The starting design was a minibinder of 63 residues in three helices, modelled against the regulatory phage protein cox.

Target sequence: MIKSDHTGQYPVDAVTIEKFSELIGKTDEAVRLMIKREKLPVVDFKDPNKPNSRVSETWIYLPEFNRIVQEAYFNRPAEERDAWLKWLGL

Starting design: SIYPIVFMNVQEALRRGLSEDQVRAIVAELRDEIRRAERSGDPREQQETAARLAASFRRKLAQ

All structures and binding effects described here were predicted by computation, and none was measured in a laboratory.

Binder helix 1 laid Y3, P4, F7, M8 and V10 across a largely hydrophobic target surface that included V69, Y73 and W84, while its E12 formed a salt bridge with target K26. Helix 2 covered the target's C-terminal end, W87 to L90. Helix 3 only grazed the target around L23. This design was the current lead at the outset, and each mutant was built on and compared with the lead of its time.

## Mutant 1

S1N changed the binder's N-terminal serine, which rested on target F74, and A50E changed a helix 3 alanine that grazed target L23. The predicted effect was strongly negative. No reliable pose emerged, so contacts could not explain it, although a carboxylate beside a leucine may have been costly.

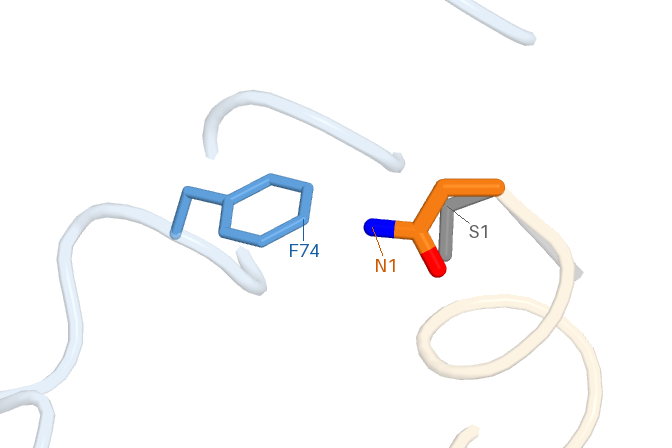
S1N near target F74, overlaid on the lead's pose, with the old side chain gray, the new one orange and target residues blue. Throughout, dashed lines are the polar contacts of just the one model drawn; the text counts only contacts that most of the models share.

## Mutant 2

V6R, F7D and V10F altered helix 1. V6 had brushed target W84, L88 and L90, F7 had packed against target Y73, R76 and W84, and V10 against target W84 and L88. The mutant ranked far lower and could not be placed with confidence. Two new charges in a hydrophobic face were a plausible cause, though F10 may also have crowded it.

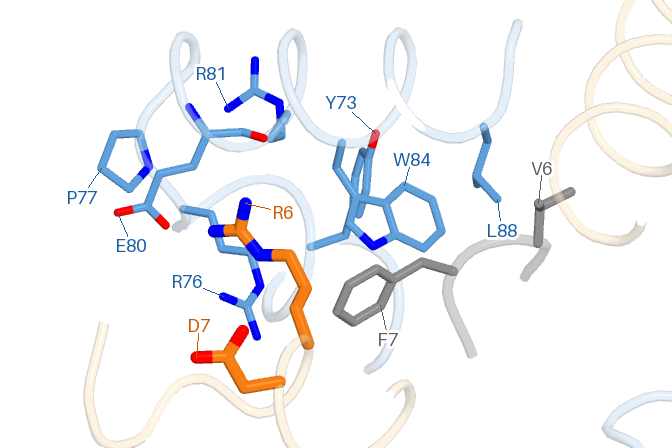
V6R and F7D overlaid on the lead's pose, near target Y73, R76, W84 and L88.

## Mutant 3

Each helix took one mutation. E12F removed the salt bridge partner of target K26, V27F enlarged a valine lying on target L88 and L90, and Q47L replaced a glutamine skimming target L23 and L62. The mutant ranked lower. F12 met target I24 and K26, F27 kept the valine's partners, and L47 packed more closely on its two leucines. The extra packing perhaps failed to repay the lost salt bridge or the bulk at position 27.

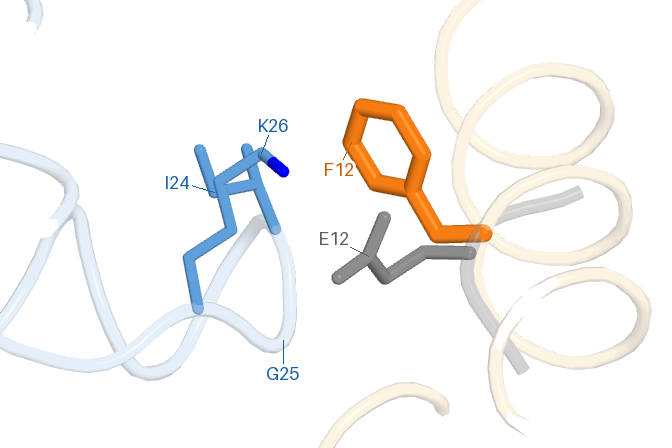
E12F beside target I24, G25 and K26.

## Mutant 4

R15D reversed a helix 1 charge close to the similarly positive target K26, and E20P replaced a helix 2 glutamate resting on target W87. The predicted effect was neutral, and the current lead stayed. D15 made no steady target contact, while P20 kept target W87. Relieving that repulsion brought no evident gain in this pairing.

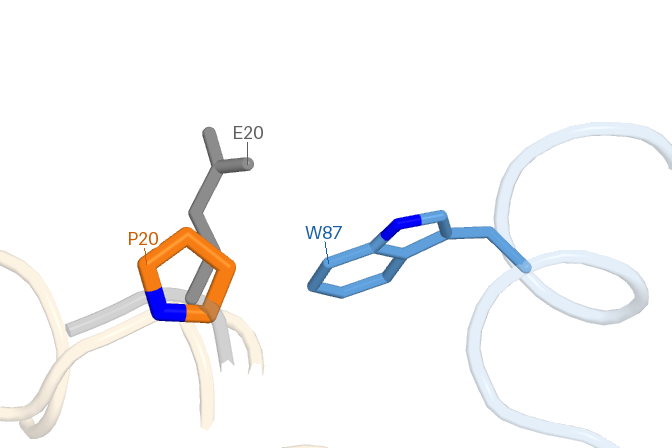
E20P beside target W87.

## Mutant 5

V27Y and R31I changed two helix 2 residues lying on target L90, with V27 also on target L88. Q47T shortened the helix 3 glutamine near target L23 and L62. This combination ranked far lower, with no dependable pose to inspect. As in mutant 3, an aromatic ring at position 27 may have been too large, but both mutants also changed position 47.

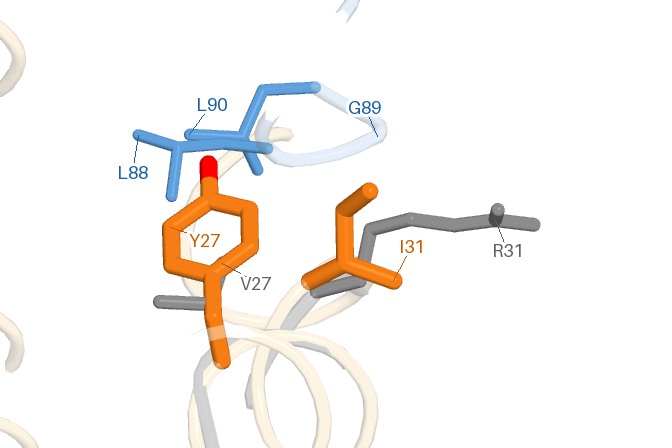
V27Y and R31I overlaid on the lead's pose, near target L88, G89 and L90.

## Mutant 6

Y3W and M8W put two tryptophans on helix 1, where Y3 had touched target Y73, L85 and L90, and M8 target F65 and V69. The ranking hardly moved, and neither was kept. W3 held the same partners and W8 added target I24, while binder E12 stopped packing on target K26. Both sites seemed to have room for larger rings.

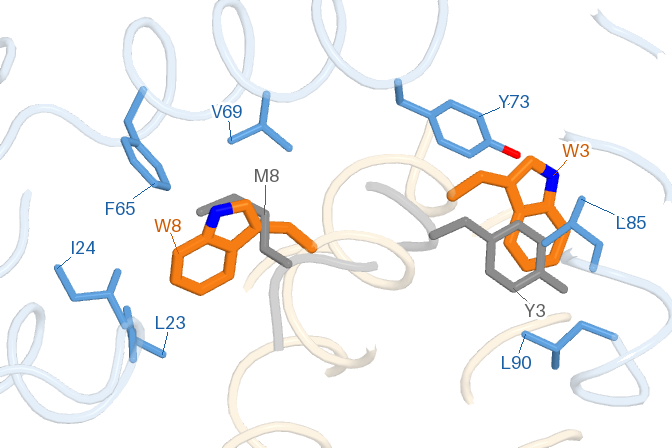
Y3W and M8W among target I24, F65, V69, Y73, L85 and L90.

## Mutant 7

N9F replaced a helix 1 asparagine lightly touching target L23 to G25. R16Q and R24S removed arginines that hydrogen bonded to the target backbone at G25 and W87, respectively. The net predicted effect was neutral, leaving the current lead in place. F9 packed on target I24 and binder R31 gained a backbone bond to target L88, but Q16 and S24 scarcely reached the target. Gains and losses may have cancelled.

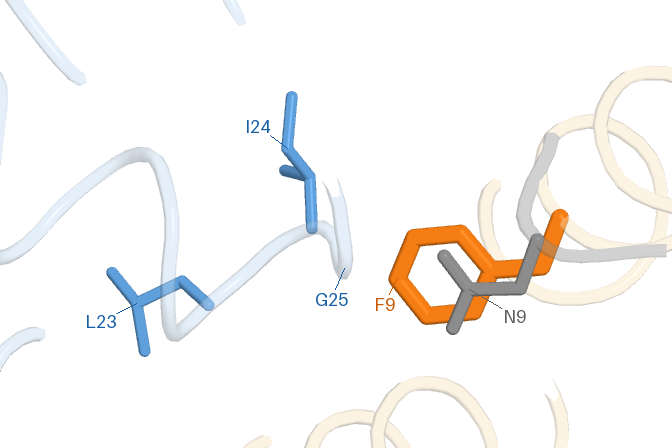
N9F beside target L23, I24 and G25.

## Mutant 8

I5Y and Q11R changed two marginal contacts on helix 1, I5 with target F65, N66 and V69, and Q11 with target W84. The mutant ranked higher and became the current lead. Y5 packed on target V69 and hydrogen bonded to target N66 and Q70, whereas R11 found no steady partner. Tyrosine's ring and hydroxyl plausibly suited this partly polar patch, though neither mutation was tested alone.

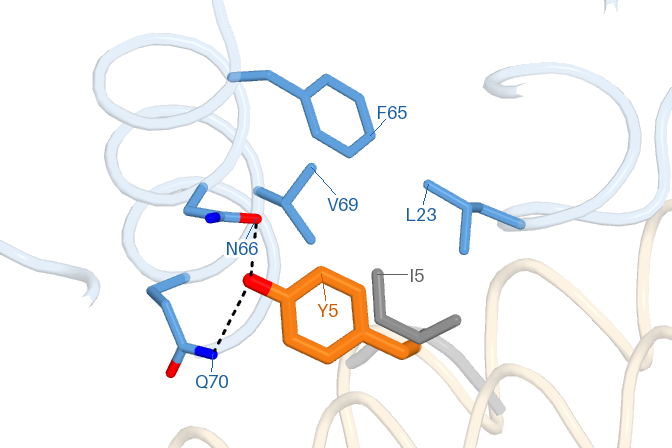
I5Y among target F65, N66, V69 and Q70.

## Mutant 9

N9Y, V10T and E20P came together. N9 had skimmed target L23 to G25, V10 had lain on target W84 and L88, and E20 on target W87. The predicted effect was positive, and all three were carried forward. Y9 packed on target I24, P20 kept target W87, and T10 retained the valine's packing while hydrogen bonding to target W84. Threonine has nearly valine's shape, so it probably added polarity without crowding. Binder L14 and A54 also gained packing, though M8 lost some and Y5 lost its bond to target Q70.

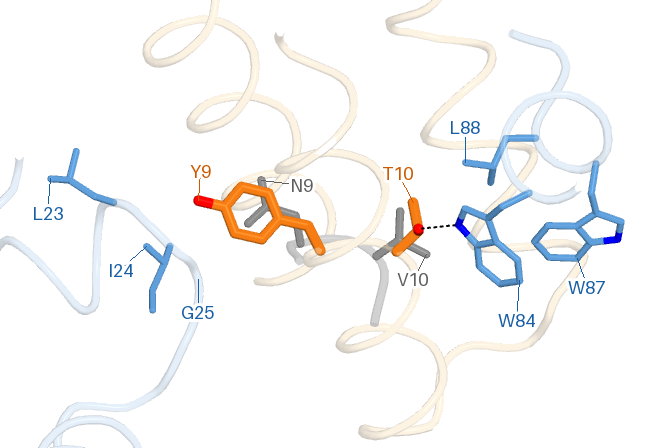
V10T and N9Y with target I24, W84, W87 and L88.

## Mutant 10

M8F replaced the methionine on target V69. On helix 3, A51S changed an alanine grazing target L23, and R58G removed an arginine loosely touching target S21, E22, G25 and K26. The mutant ranked about level with the current lead and was set aside. F8 spread over target V69, A72 and Y73, but S51 remained marginal and G58 had no steady contact. Binder T10 lost packing on target W84, possibly offsetting the ring's gains.

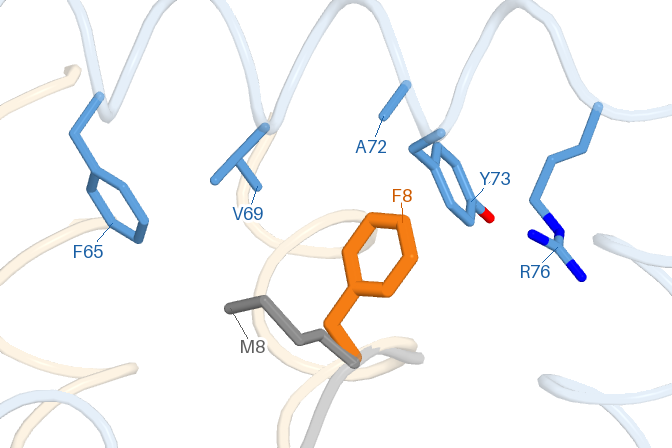
M8F among target F65, V69, A72 and Y73.

## Mutant 11

A51S and R58G were tried again at those lightly touching sites, now with A55Q, at a helix 3 alanine that had no steady target contact. This set ranked higher and became the current lead. S51 packed on target L23 and hydrogen bonded to its backbone, Q55 bonded to the backbone of target E22, and G58 brushed target G25. The new bonds probably anchored helix 3. Comparison with mutant 10 pointed to Q55, although keeping M8 could also have mattered.

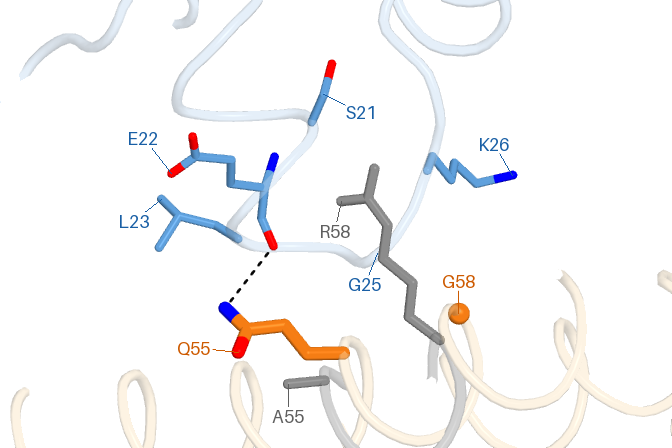
R58G and A55Q near target S21, E22, L23, G25 and K26.

## Mutant 12

Y5I, R11Q and G58R restored three starting residues. Y5 had engaged target N66 and V69, R11 by now lay on target W84 near R76, and G58 grazed target G25. The predicted effect was large and negative. I5 made only slight contact, Q11 kept target W84, and binder T10 lost its hydrogen bond. A new salt bridge from R58 to target E22 apparently could not make up for undoing mutant 8.

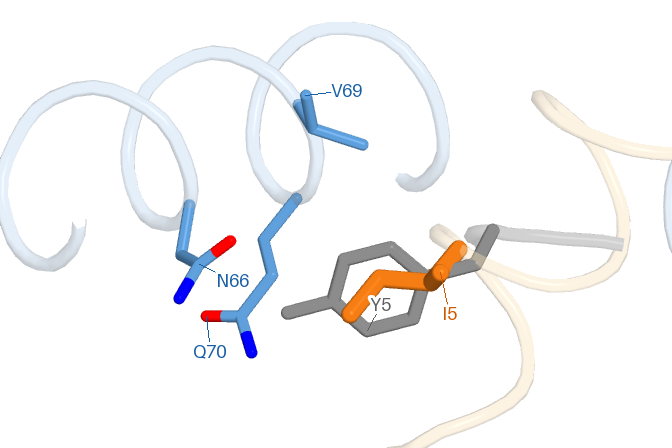
Y5I beside target N66, V69 and Q70.

## Mutant 13

S1I changed the terminal serine touching target Q70 and F74, while Y9V and A54P changed two residues packed on target I24. The mutant ranked far lower. I1 and P54 preserved the old contacts, but V9 no longer touched the target steadily. Losing the ring may have hurt, as may putting proline, which lacks a backbone NH, within helix 3.

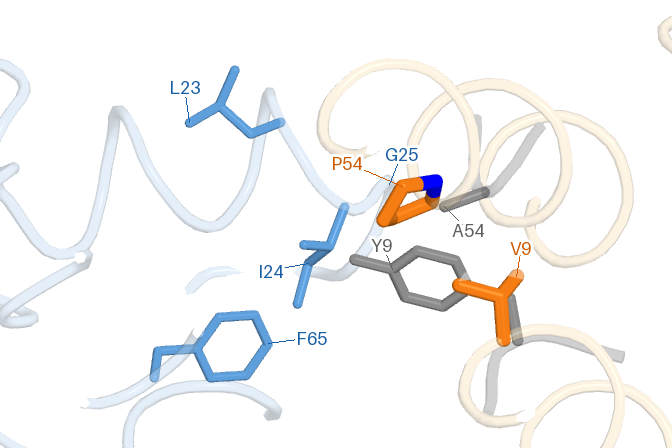
A54P and Y9V around target L23, I24, G25 and F65.

## Mutant 14

F7W enlarged the ring lying against target Y73, R76 and W84, and V27Y the valine against target L88 and L90. A strongly negative predicted effect followed. Both kept their partners and W7 added target A72, but binder T10 lost its bond to target W84 and its packing on target L88. The larger side chains may have wedged that part of the interface apart.

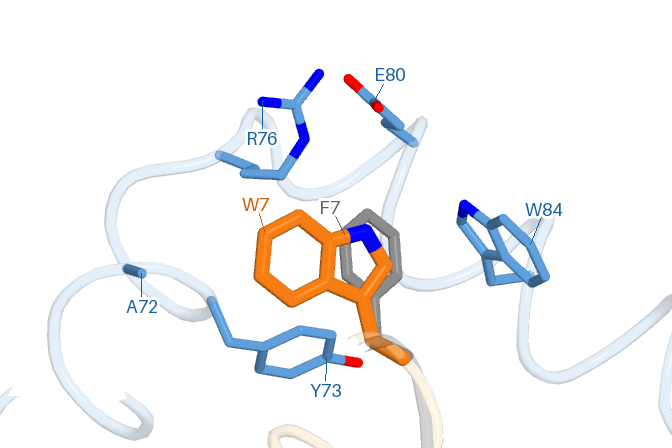
F7W among target A72, Y73, R76, E80 and W84.

## Mutant 15

V6L lengthened a helix 1 valine just reaching target L88 and L90, and I34Q replaced a helix 2 isoleucine packed on target L90. The pair ranked far lower and gave no trustworthy pose. Crowding at position 6 or a polar amide against the target's last leucine could have been responsible, but there were no contacts to check.

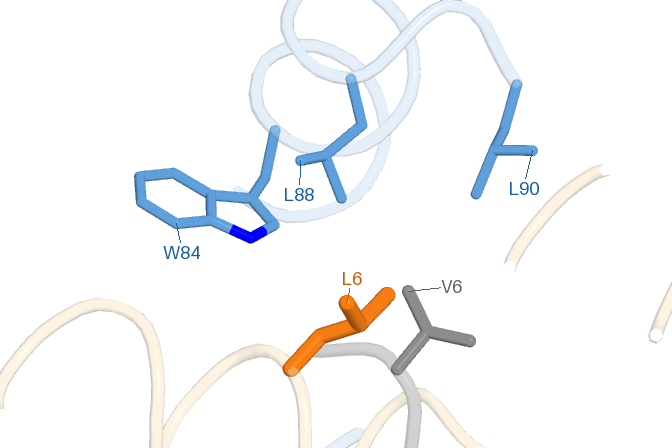
V6L overlaid on the lead's pose, near target W84, L88 and L90.

## Mutant 16

R31T and R35F removed two helix 2 arginines that hydrogen bonded to the target backbone, R31 at L88 and G89, and R35 at G89. The predicted effect was negligible, and the current lead stood. Both new residues packed on target L90, so hydrophobic contact may have substituted for the lost bonds.

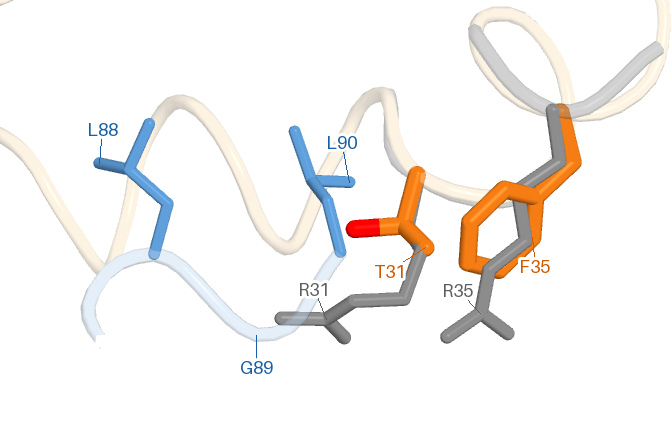
R31T and R35F beside target L88, G89 and L90.

## Mutant 17

V6M replaced the valine near target L88 and L90, R15Y the arginine near target K26, and G58S the glycine grazing target G25. The mutant ranked lower. M6 packed on target L90, Y15 had no steady contact, and S58 stayed peripheral. Binder R31 lost its bond to target L88 and its packing on target G89, suggesting that the longer methionine may have nudged the target's tail.

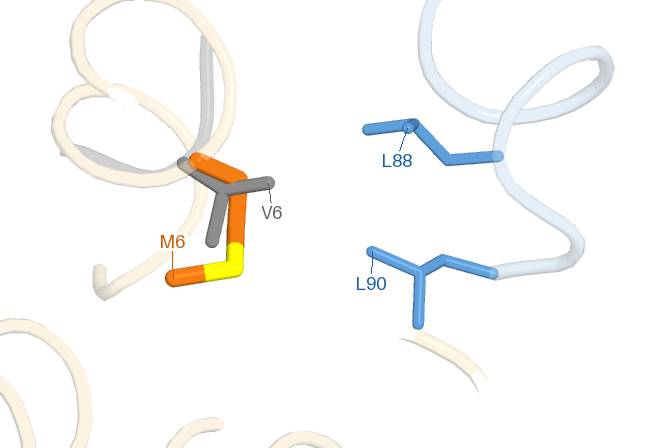
V6M beside target L88 and L90.

## Mutant 18

Y9F removed the hydroxyl from the ring on target I24, and I34M replaced the isoleucine on target L90. The ranking was essentially unchanged, and neither was adopted. Both contacts survived, suggesting that position 9 relied on its ring more than its hydroxyl and that position 34 accepted another hydrophobic side chain.

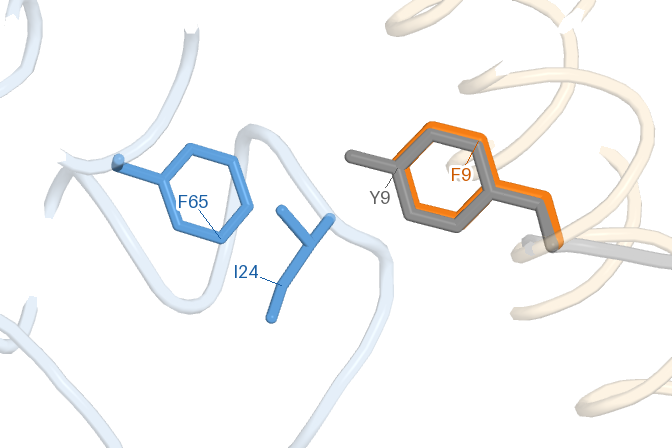
Y9F beside target I24 and F65.

## The final design

Mutant 11 was the best overall. It carried I5Y, N9Y, V10T, Q11R, E20P, A51S, A55Q and R58G, and ranked far higher than the start, with a confidently predicted interface.

Final sequence: SIYPYVFMYTREALRRGLSPDQVRAIVAELRDEIRRAERSGDPREQQETASRLAQSFGRKLAQ

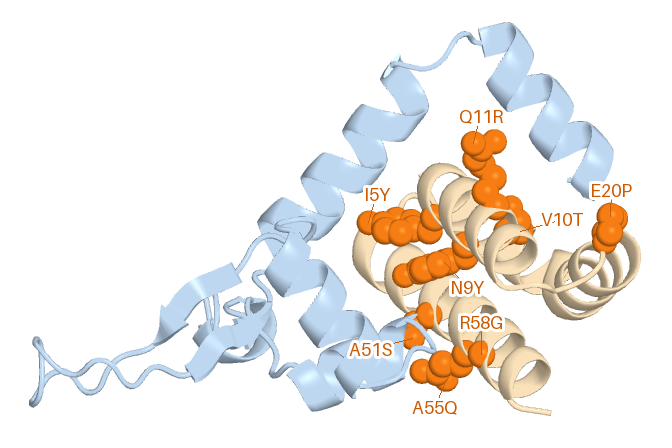
The final complex, with the target pale blue, the binder pale orange and side chains that differ from the start as orange spheres.

## What this target wants

The predictions favored a closely fitted hydrophobic center with hydrogen bonds around it, though mutations always came in groups and single-site preferences remained inferences. Binder Y3, P4 and F7 covered the target around Y73, while V27 and a hydrophobic residue at 34 held target L90. The higher-ranking designs added a tyrosine at 5 for target N66 and V69, an aromatic ring at 9 for target I24, and a threonine at 10 for target W84. Serine at 51 and glutamine at 55 supplied polar groups for the target backbone at L23 and E22.

Binder positions 3 and 8 tolerated larger rings, and the arginines at 31 and 35 were replaceable. The predictions disfavored designs that enlarged V6 or V27, replaced F7 or S1, gave up the rings at 5 or 9, or put proline at 54. Extra contact alone was a poor guide, since several bulkier mutants touched more target residues and still ranked lower.